The target is a STAS domain-containing protein from Streptomyces.

Target sequence: MSSVSGSDDRPSDPTRSHAAGLPYLSQHEQEGAWVVAVHGAFDSNSTPSLSAALEAGAASFSKVVVDAAGLTIADSTVLNVLLTFNRTAAARLYVARPAPPLRRVLELTGADTVLDIRPTVEDALAP

Starting minibinder sequence: MRRRFDIYDLPFDDPDAALLARILNDLIDNDSGDEDFLEAMVENIRRKFPEYIDNFLEVVAERPDSEVARYLYRLFRRAVAER

Predicted complex (target, then binder):
């Protein structure tokens, strides 16, 4: 498998590591919080991985931040995962950097009155 | 058998209202959404899209086999009565 010839300058685009806009997420600890960065269009096939990442963070951290800058489509399945986690988990949830399409969906549904929305990851991490 | 509701069957000529109808239909299809969120959504619709309340009521009334839809139906019926 010749994967490295010309792909060594990989990701100048953090929202897409290869073609097709396939959804993916990354997760890491930052400043005592669990940060889950989401990329692409999540649907019912991919939201279980988001739910699992959030629950994994809640197991060890009191703050979980979803970095939503790369989320290009937000439908009811993503909203439901965020809202369910926000209601049931012991950890506090912040949604950081929603792009304009997601911000509009949050406003239209009223989810912005339930979820803690922050303009930056740094703001979500602040005490 | 559950009938998938096509938003083009109803007159949502505002693109934001049409998106909301699709989101409601998806919540019903998946039997998902907690009551606090559903209440917030209907209240938001009542405040920002009052001219479409009858259309939203029709969307949820087409799905009497769903607990989410039956709950939304009660909420929208109240919103119609309060306008």
């Amino acid at each position: 498998m010749s994967s490295v010839s010309g792909s060594d300058d990989r990701p100048s685009d953090p929202t897409r590591s290869h073609a097709a806009g396939l959804p993916y997420l990354s997760q890491h600890e930052q400043e005592g919080a669990w940060v889950v960065a989401v990329h692409g269009a999540f649907d019912s096939n991919s939201t279980p991985s988001l739910s699992a990442a959030l629950e994994a963070g809640a197991a060890s951290f009191s703050k979980v931040v979803v970095d939503a800058a790369g989320l290009t489509i937000a439908d009811s399945t993503v909203l439901n995962v965020l809202l369910t986690f926000n209601r049931t988990a012991a950890a506090r949830l912040y949604v950081a950097r929603p792009a304009p399409p997601l911000r509009r969906v949050l406003e239209l549904t009223g989810a912005d009155t339930v979820l803690d929305i922050r303009p930056t990851v740094e703001d979500a991490l602040a005490p | 058998m559950r009938r998938r509701f096509d938003i083009y069957d109803l007159p949502f000529d505002d693109p934001d209202a049409a998106l909301l109808a699709r989101i409601l239909n998806d919540l019903i299809d998946n039997d998902s959404g907690d009551e606090d969120f559903l209440e917030a959504m209907v209240e938001n619709i009542r405040r920002k899209f009052p001219e479409y309340i009858d259309n939203f009521l029709e969307v949820v009334a087409e799905r009497p086999d769903s607990e989410v839809a039956r709950y939304l139906y009660r909420l929208f019926r109240r919103a119609v009565a309060e306008r």

Every structure and binding outcome here is a computer prediction, and none has been measured.

Suppose we claim that the binder's E82A variant and its parent sequence bind the target about equally. True or false? True, as predicted. Position 82 lies in the binder's fourth helix, where neither glutamate nor alanine keeps any lasting contact with the target. The parent sequence stays unchanged.

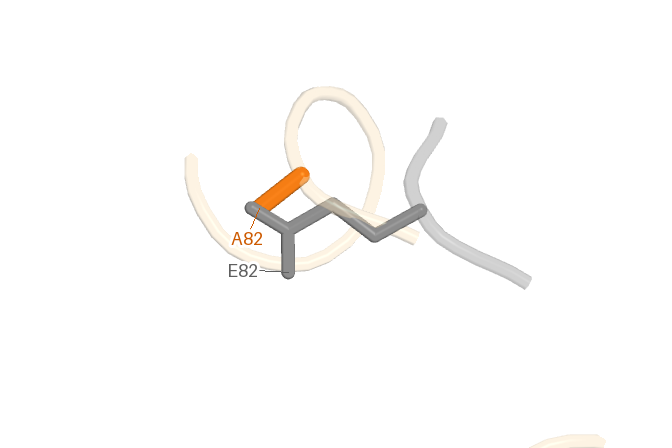
E82A has no target residue near enough to draw; in the close-ups, the old side chain is gray, the new one orange and the target's residues blue. Only one of the repeated predictions is pictured each time, with dashes for its possible hydrogen bonds; the text counts only contacts that most of the models share.

Does predicted binding survive S32A + F37L intact? Yes, at about the same level, and the edits are not kept. In the binder's second helix, F37 rests against target L83, T109 and A111; leucine retains L83 and A111 and trades T109 for V114. One greasy side chain seems able to stand in for another here. Binder loop position 32 only brushes the target, as serine or alanine.

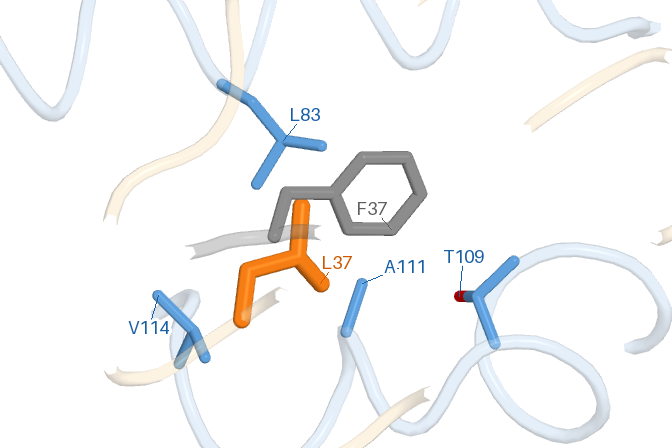
F37L is shown with target L83, T109, A111 and V114.

True or false: I23T + D26H would boost the binder's affinity. False; predicted affinity goes down, and we discard the pair. Both sit in the binder's first helix. I23 leans on target T109, which the smaller, more polar threonine hardly reaches. H26 finds target D75, where D26 only grazed S76. Lost nonpolar contact at 23 is a plausible cause, though the edits are not tested apart.

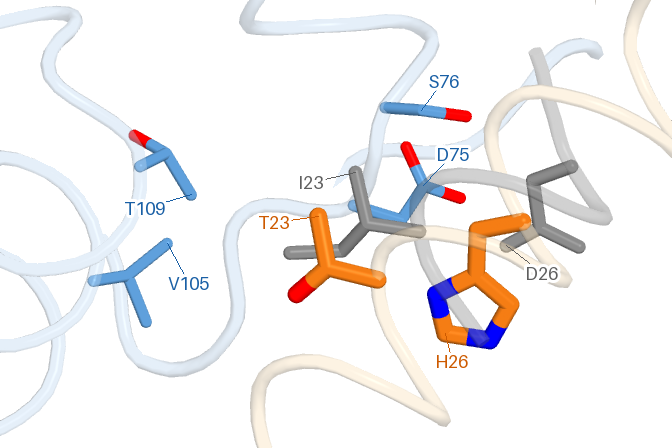
I23T and D26H are shown with target D75, S76, V105 and T109.

In what direction, if any, would D16H + A40K move binding? Downward, in the prediction, so the parent sequence stands. D16, in the binder's first helix, forms a salt bridge with target R104. Histidine keeps the contact with target L108 but cannot supply the negative charge. In the second helix, K40 reaches target V114, while binder L19 and I23 gain contacts too. Those gains may be too little to repay the lost bridge.

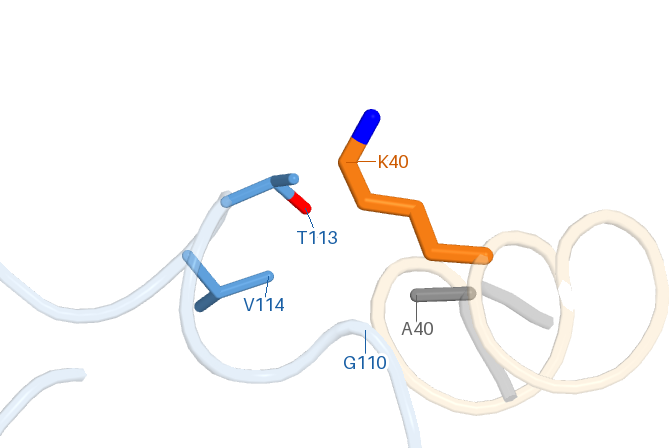
A40K is shown with target G110, T113 and V114.

The next claim is that D26G + L27F binds about as well as the parent sequence. Is it true? No; the variant is predicted to bind far better, and becomes the parent sequence. In the binder's first helix, L27 lay against only target S76, whereas phenylalanine spreads across S76, L79, N80 and L83. Its broad ring seems well suited to this partly greasy helix face. G26 skims S76 much as aspartate did, and binder L19 and I23 settle against target L108 and V105, respectively. The contacts point to F27, although this pair alone cannot assign the credit.

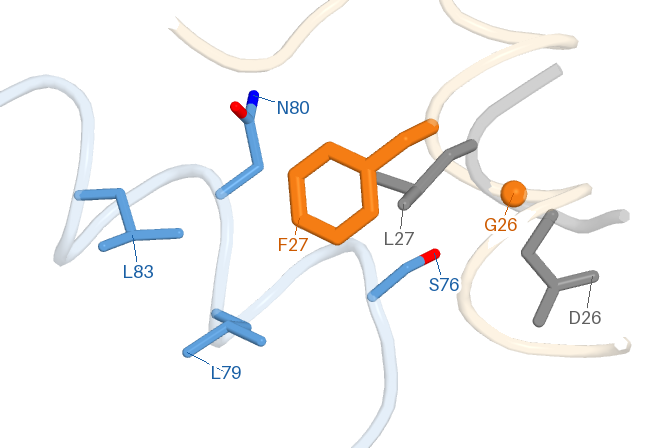
L27F and D26G are shown with target S76, L79, N80 and L83.

Does binding come through D36E intact? Yes, and it is predicted to improve, so E36 joins the parent sequence. From the binder's second helix, aspartate scarcely reaches target V114, while glutamate lies against it. The charge is the same, which suggests that the extra methylene group helps by giving the valine more carbon surface to meet.

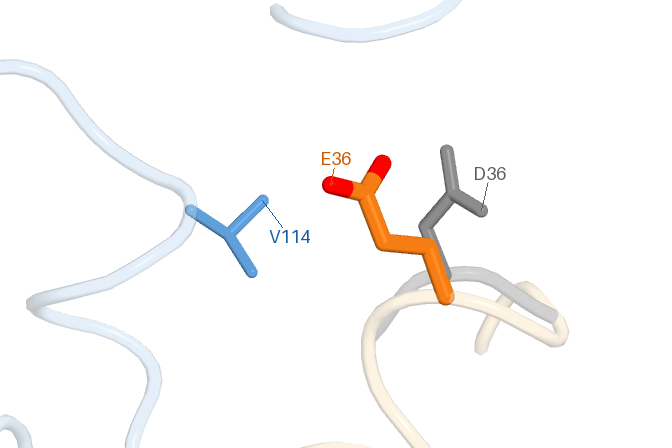
D36E is shown with target V114.

Would F27Y raise affinity for the target? No; computed affinity falls steeply, and F27 stays. Tyrosine still meets target S76 and N80 but loses L79 and L83. It differs only by a hydroxyl group, so the likely trouble is that this polar tip fits poorly beside the leucines and displaces the ring.

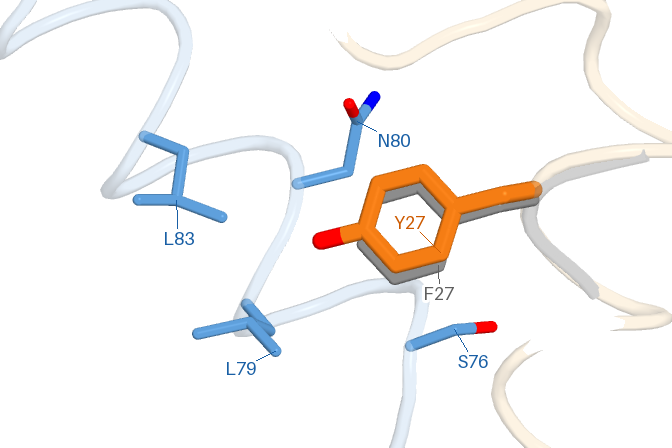
F27Y is shown with target S76, L79, N80 and L83.

Which way, if at all, would L19E + F27I move binding? The prediction moves down, and neither edit is kept. E19, in the binder's first helix, keeps leucine's contact with target L108 and adds R104, without forming a salt bridge. I27 gives up target L79, N80 and L83 and only grazes S76, although binder S32 moves against N80. Isoleucine is hydrophobic, but probably lacks the ring's reach.

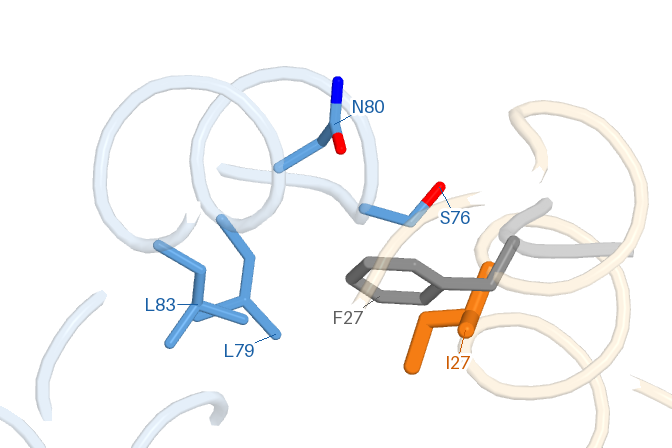
F27I is shown with target S76, L79, N80 and L83.

Consider the claim that G26D + S32N + K48R leaves binding about equal. True or false? False; the variant is predicted to bind far worse and is dropped. D26 gains a hydrogen bond to target S76, and N32 bonds to target N80 and T84. However, the hydrogen bond from binder K48 to the backbone of target E107 gives way to an arginine resting on L108, and binder I23 leaves target V105. New hydrogen bonds guarantee nothing, perhaps because polar groups must shed water to form them.

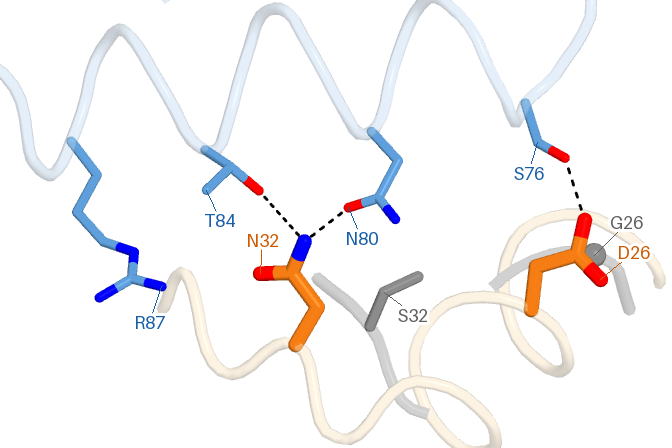
S32N and G26D are shown with target S76, N80, T84 and R87.

Does binding survive N30L intact? No, it is predicted to weaken greatly, and we keep N30. This asparagine in the binder's first helix makes only glancing contact with target S76. With leucine there, the binder cannot be placed reliably on the target, so we have no trustworthy new contacts to explain the loss.

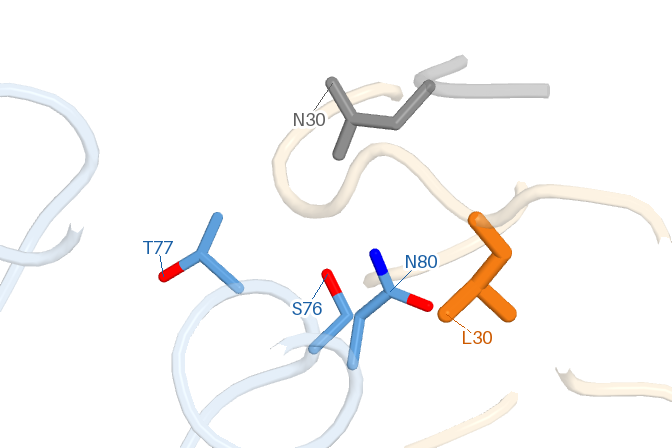
N30L, with the variant laid onto the earlier design's pose, is shown beside target S76, T77 and N80.

True or false: D34Y + N44Y would boost affinity. False; modelled affinity drops sharply, and the parent sequence holds. In a binder loop, Y34 adds target L83 to the existing contact with R87. In the second helix, N44 hydrogen-bonds to the backbone of target E107 and L108 and nestles against T109 and G110, whereas tyrosine merely rests on L108. Binder F27, E36 and K48 also lose contacts. A bulky ring at 44 may pry apart a close fit where the target's helix ends.

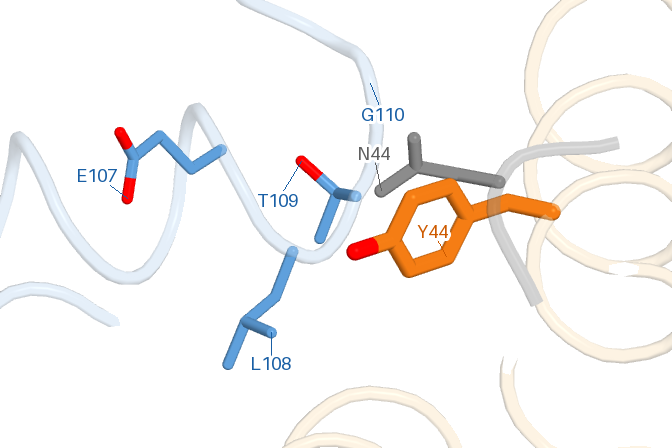
N44Y is shown with target E107, L108, T109 and G110.

Where would D16Y + F27M take binding? Far downward, by prediction, so both edits are set aside. Y16 stays against target L108 but forfeits the salt bridge to R104. Flexible M27 just brushes target S76, leaving the rest of the phenylalanine's patch. Either loss could matter, and we cannot divide the blame.

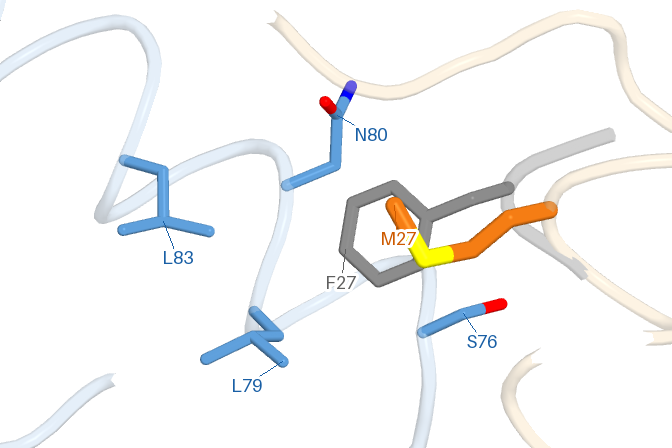
F27M is shown with target S76, L79, N80 and L83.

Now take the claim that F27L and the parent sequence bind about equally. Does it hold? No; the variant is predicted to bind far worse, and F27 remains. Leucine keeps target S76 but loses L79, N80 and L83. Binder E36 also slips off target V114, while binder S32 gains N80. Because this edit undoes L27F alone, it supports the ring as the main source of the earlier gain.

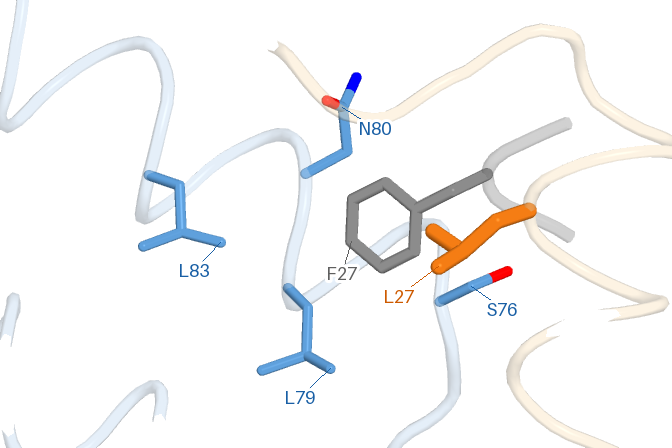
F27L is shown with target S76, L79, N80 and L83.

Does binding withstand G26D + N44S + V59Y? Yes, and the prediction improves, making this variant the parent sequence. D26 hydrogen-bonds to target S76. Serine at 44 makes fewer contacts than asparagine but keeps a hydrogen bond to the backbone of target L108. Nearby, binder A40 meets target G110, and the backbones of binder M41 and target T109 form a hydrogen bond. Binder K48 exchanges its bond to target E107 for contact with L108. The smaller serine may let the helix sit closer, while Y59, in the third helix, stays clear of the target. No edit is isolated, and G26D also appeared in a variant that fared badly.

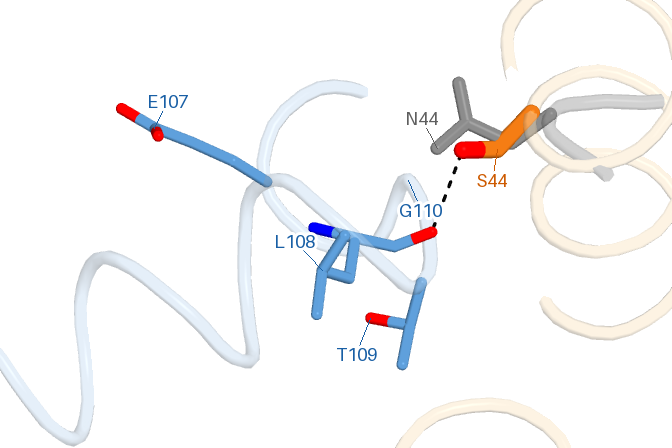
N44S is shown with target E107, L108, T109 and G110.

True or false: S32N + K48R would strengthen binding. False; predicted affinity declines, and the pair is not kept. N32 hydrogen-bonds to target R87, and R48 adds a bond to the backbone of target E107 while staying on L108. Yet binder I23 shifts from target V105 to S76, binder F27 loses target L79, and binder F49 loses target L108. As before with these edits, added polar bonds accompany lost hydrophobic contact, apparently a poor trade.

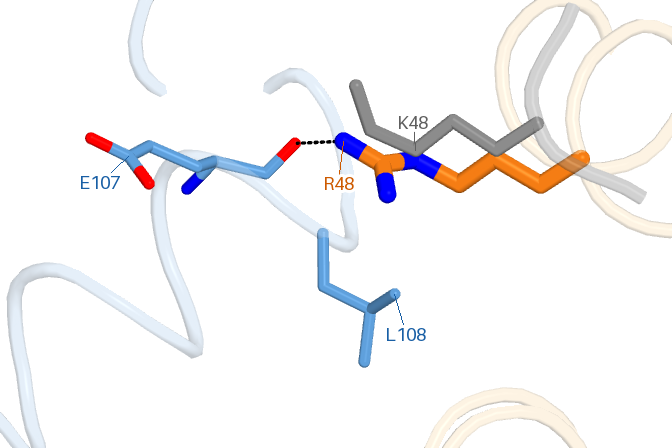
K48R is shown with target E107 and L108.

In what direction would F37R + S44T + F49V shift binding, if any? Steeply downward in the prediction, so the parent sequence is unchanged. F37 covers target L79, L83, T109 and A111; arginine keeps L83 and bonds to the T109 backbone, but brings charge to a greasy patch. T44 retains the bond to target L108, while V49, in a binder loop, loses phenylalanine's hold on that residue. Binder L20 and F27 shed contacts too, and binder D26 ends up near the like-charged target D75. Lost hydrophobic cover is a likely cause.

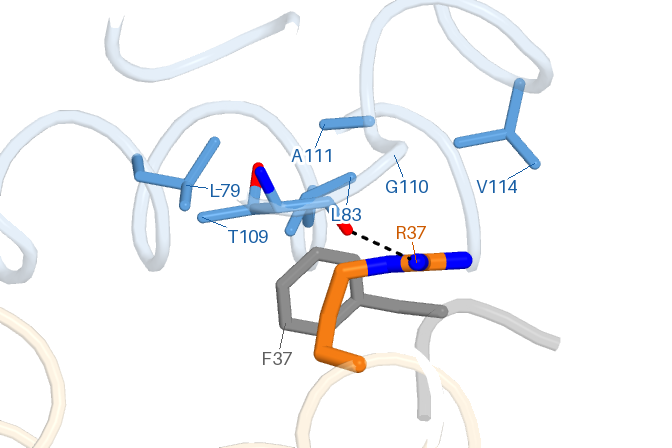
F37R is shown with target L79, L83, T109, G110, A111 and V114.

Someone claims that F27H + E36A + K48M binds about as well as the parent sequence. True or false? False; it is predicted to bind far worse and is discarded. H27 only skims target S76, A36 hardly reaches target V114, and M48 lies on target L108 as lysine did. The smaller, polar ring at 27 is the leading suspect, though shortening residue 36 may contribute.

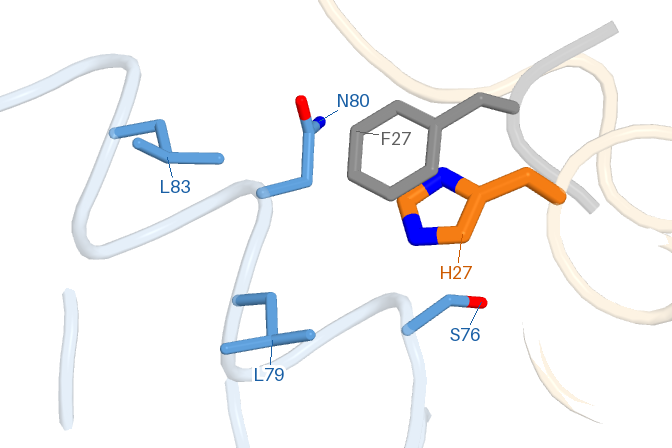
F27H is shown with target S76, L79, N80 and L83.

Does binding survive A61G intact? Yes, the prediction is about level, and A61 stays. This position in the binder's third helix has no consistent contact with the target before or after. Glycine can destabilize a helix, but no such cost shows in predicted binding.

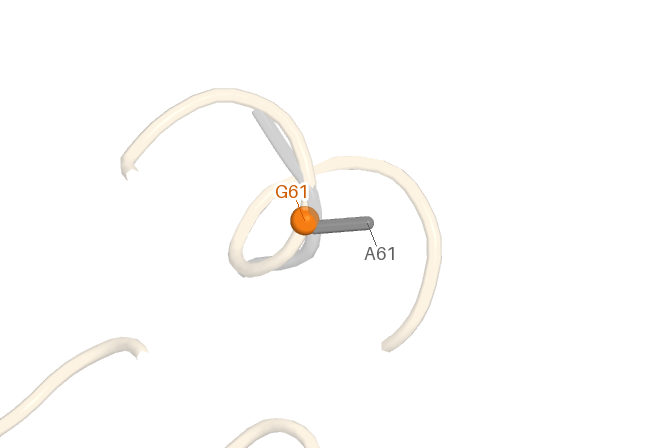
A61G is shown with no target residue close enough to draw.

Would D34S boost affinity? No; predicted affinity stays about level, and the edit is not adopted. Binder D34 forms a salt bridge with target R87, which serine only brushes. The bridge seems dispensable, perhaps because water competes well for a charge pair involving a loop.

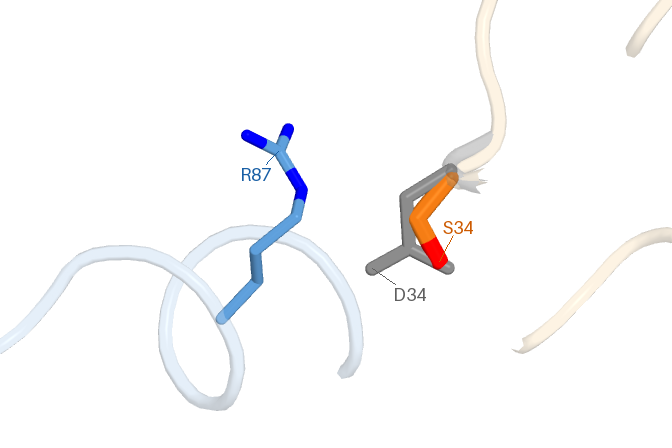
D34S is shown with target R87.

The best design overall is therefore the one that emerged from G26D + N44S + V59Y. It differs from the start by L27F + D36E + N44S + V59Y, since position 26 has returned to aspartate. It is predicted to bind far better than the start, with a confidently modelled interface.

Final sequence: MRRRFDIYDLPFDDPDAALLARILNDFIDNDSGDEEFLEAMVESIRRKFPEYIDNFLEYVAERPDSEVARYLYRLFRRAVAER

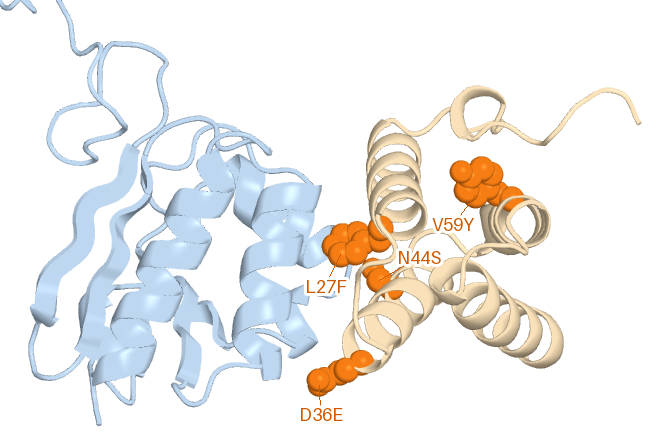
The final complex shows the target in pale blue, the binder in pale orange and the side chains that differ from the start as orange spheres.

So what does this target want from a binder? The predictions favor, above all, phenylalanine at binder position 27, lying across target S76, L79, N80 and L83. Tyrosine and leucine fall far short, and variants carrying isoleucine, methionine or histidine there also fare worse. Beside it, binder position 37 appears to need a hydrophobic side chain, with phenylalanine and leucine both tolerated. Binder L19, L20, I23 and F49 provide nonpolar cover over target V105, L108 and T109, and glutamate at binder position 36 is favored over aspartate for reaching target V114.

With less certainty, since these edits came in groups, the predictions favor an acid at binder position 16 facing target R104, and a small hydrogen-bonding side chain at 44 against the backbone of target L108. The salt bridge to target R87 looks optional. They argue against leucine at binder position 30, and suggest avoiding bulk at 44, charge at 37, and new hydrogen bonds that come at the expense of hydrophobic contact.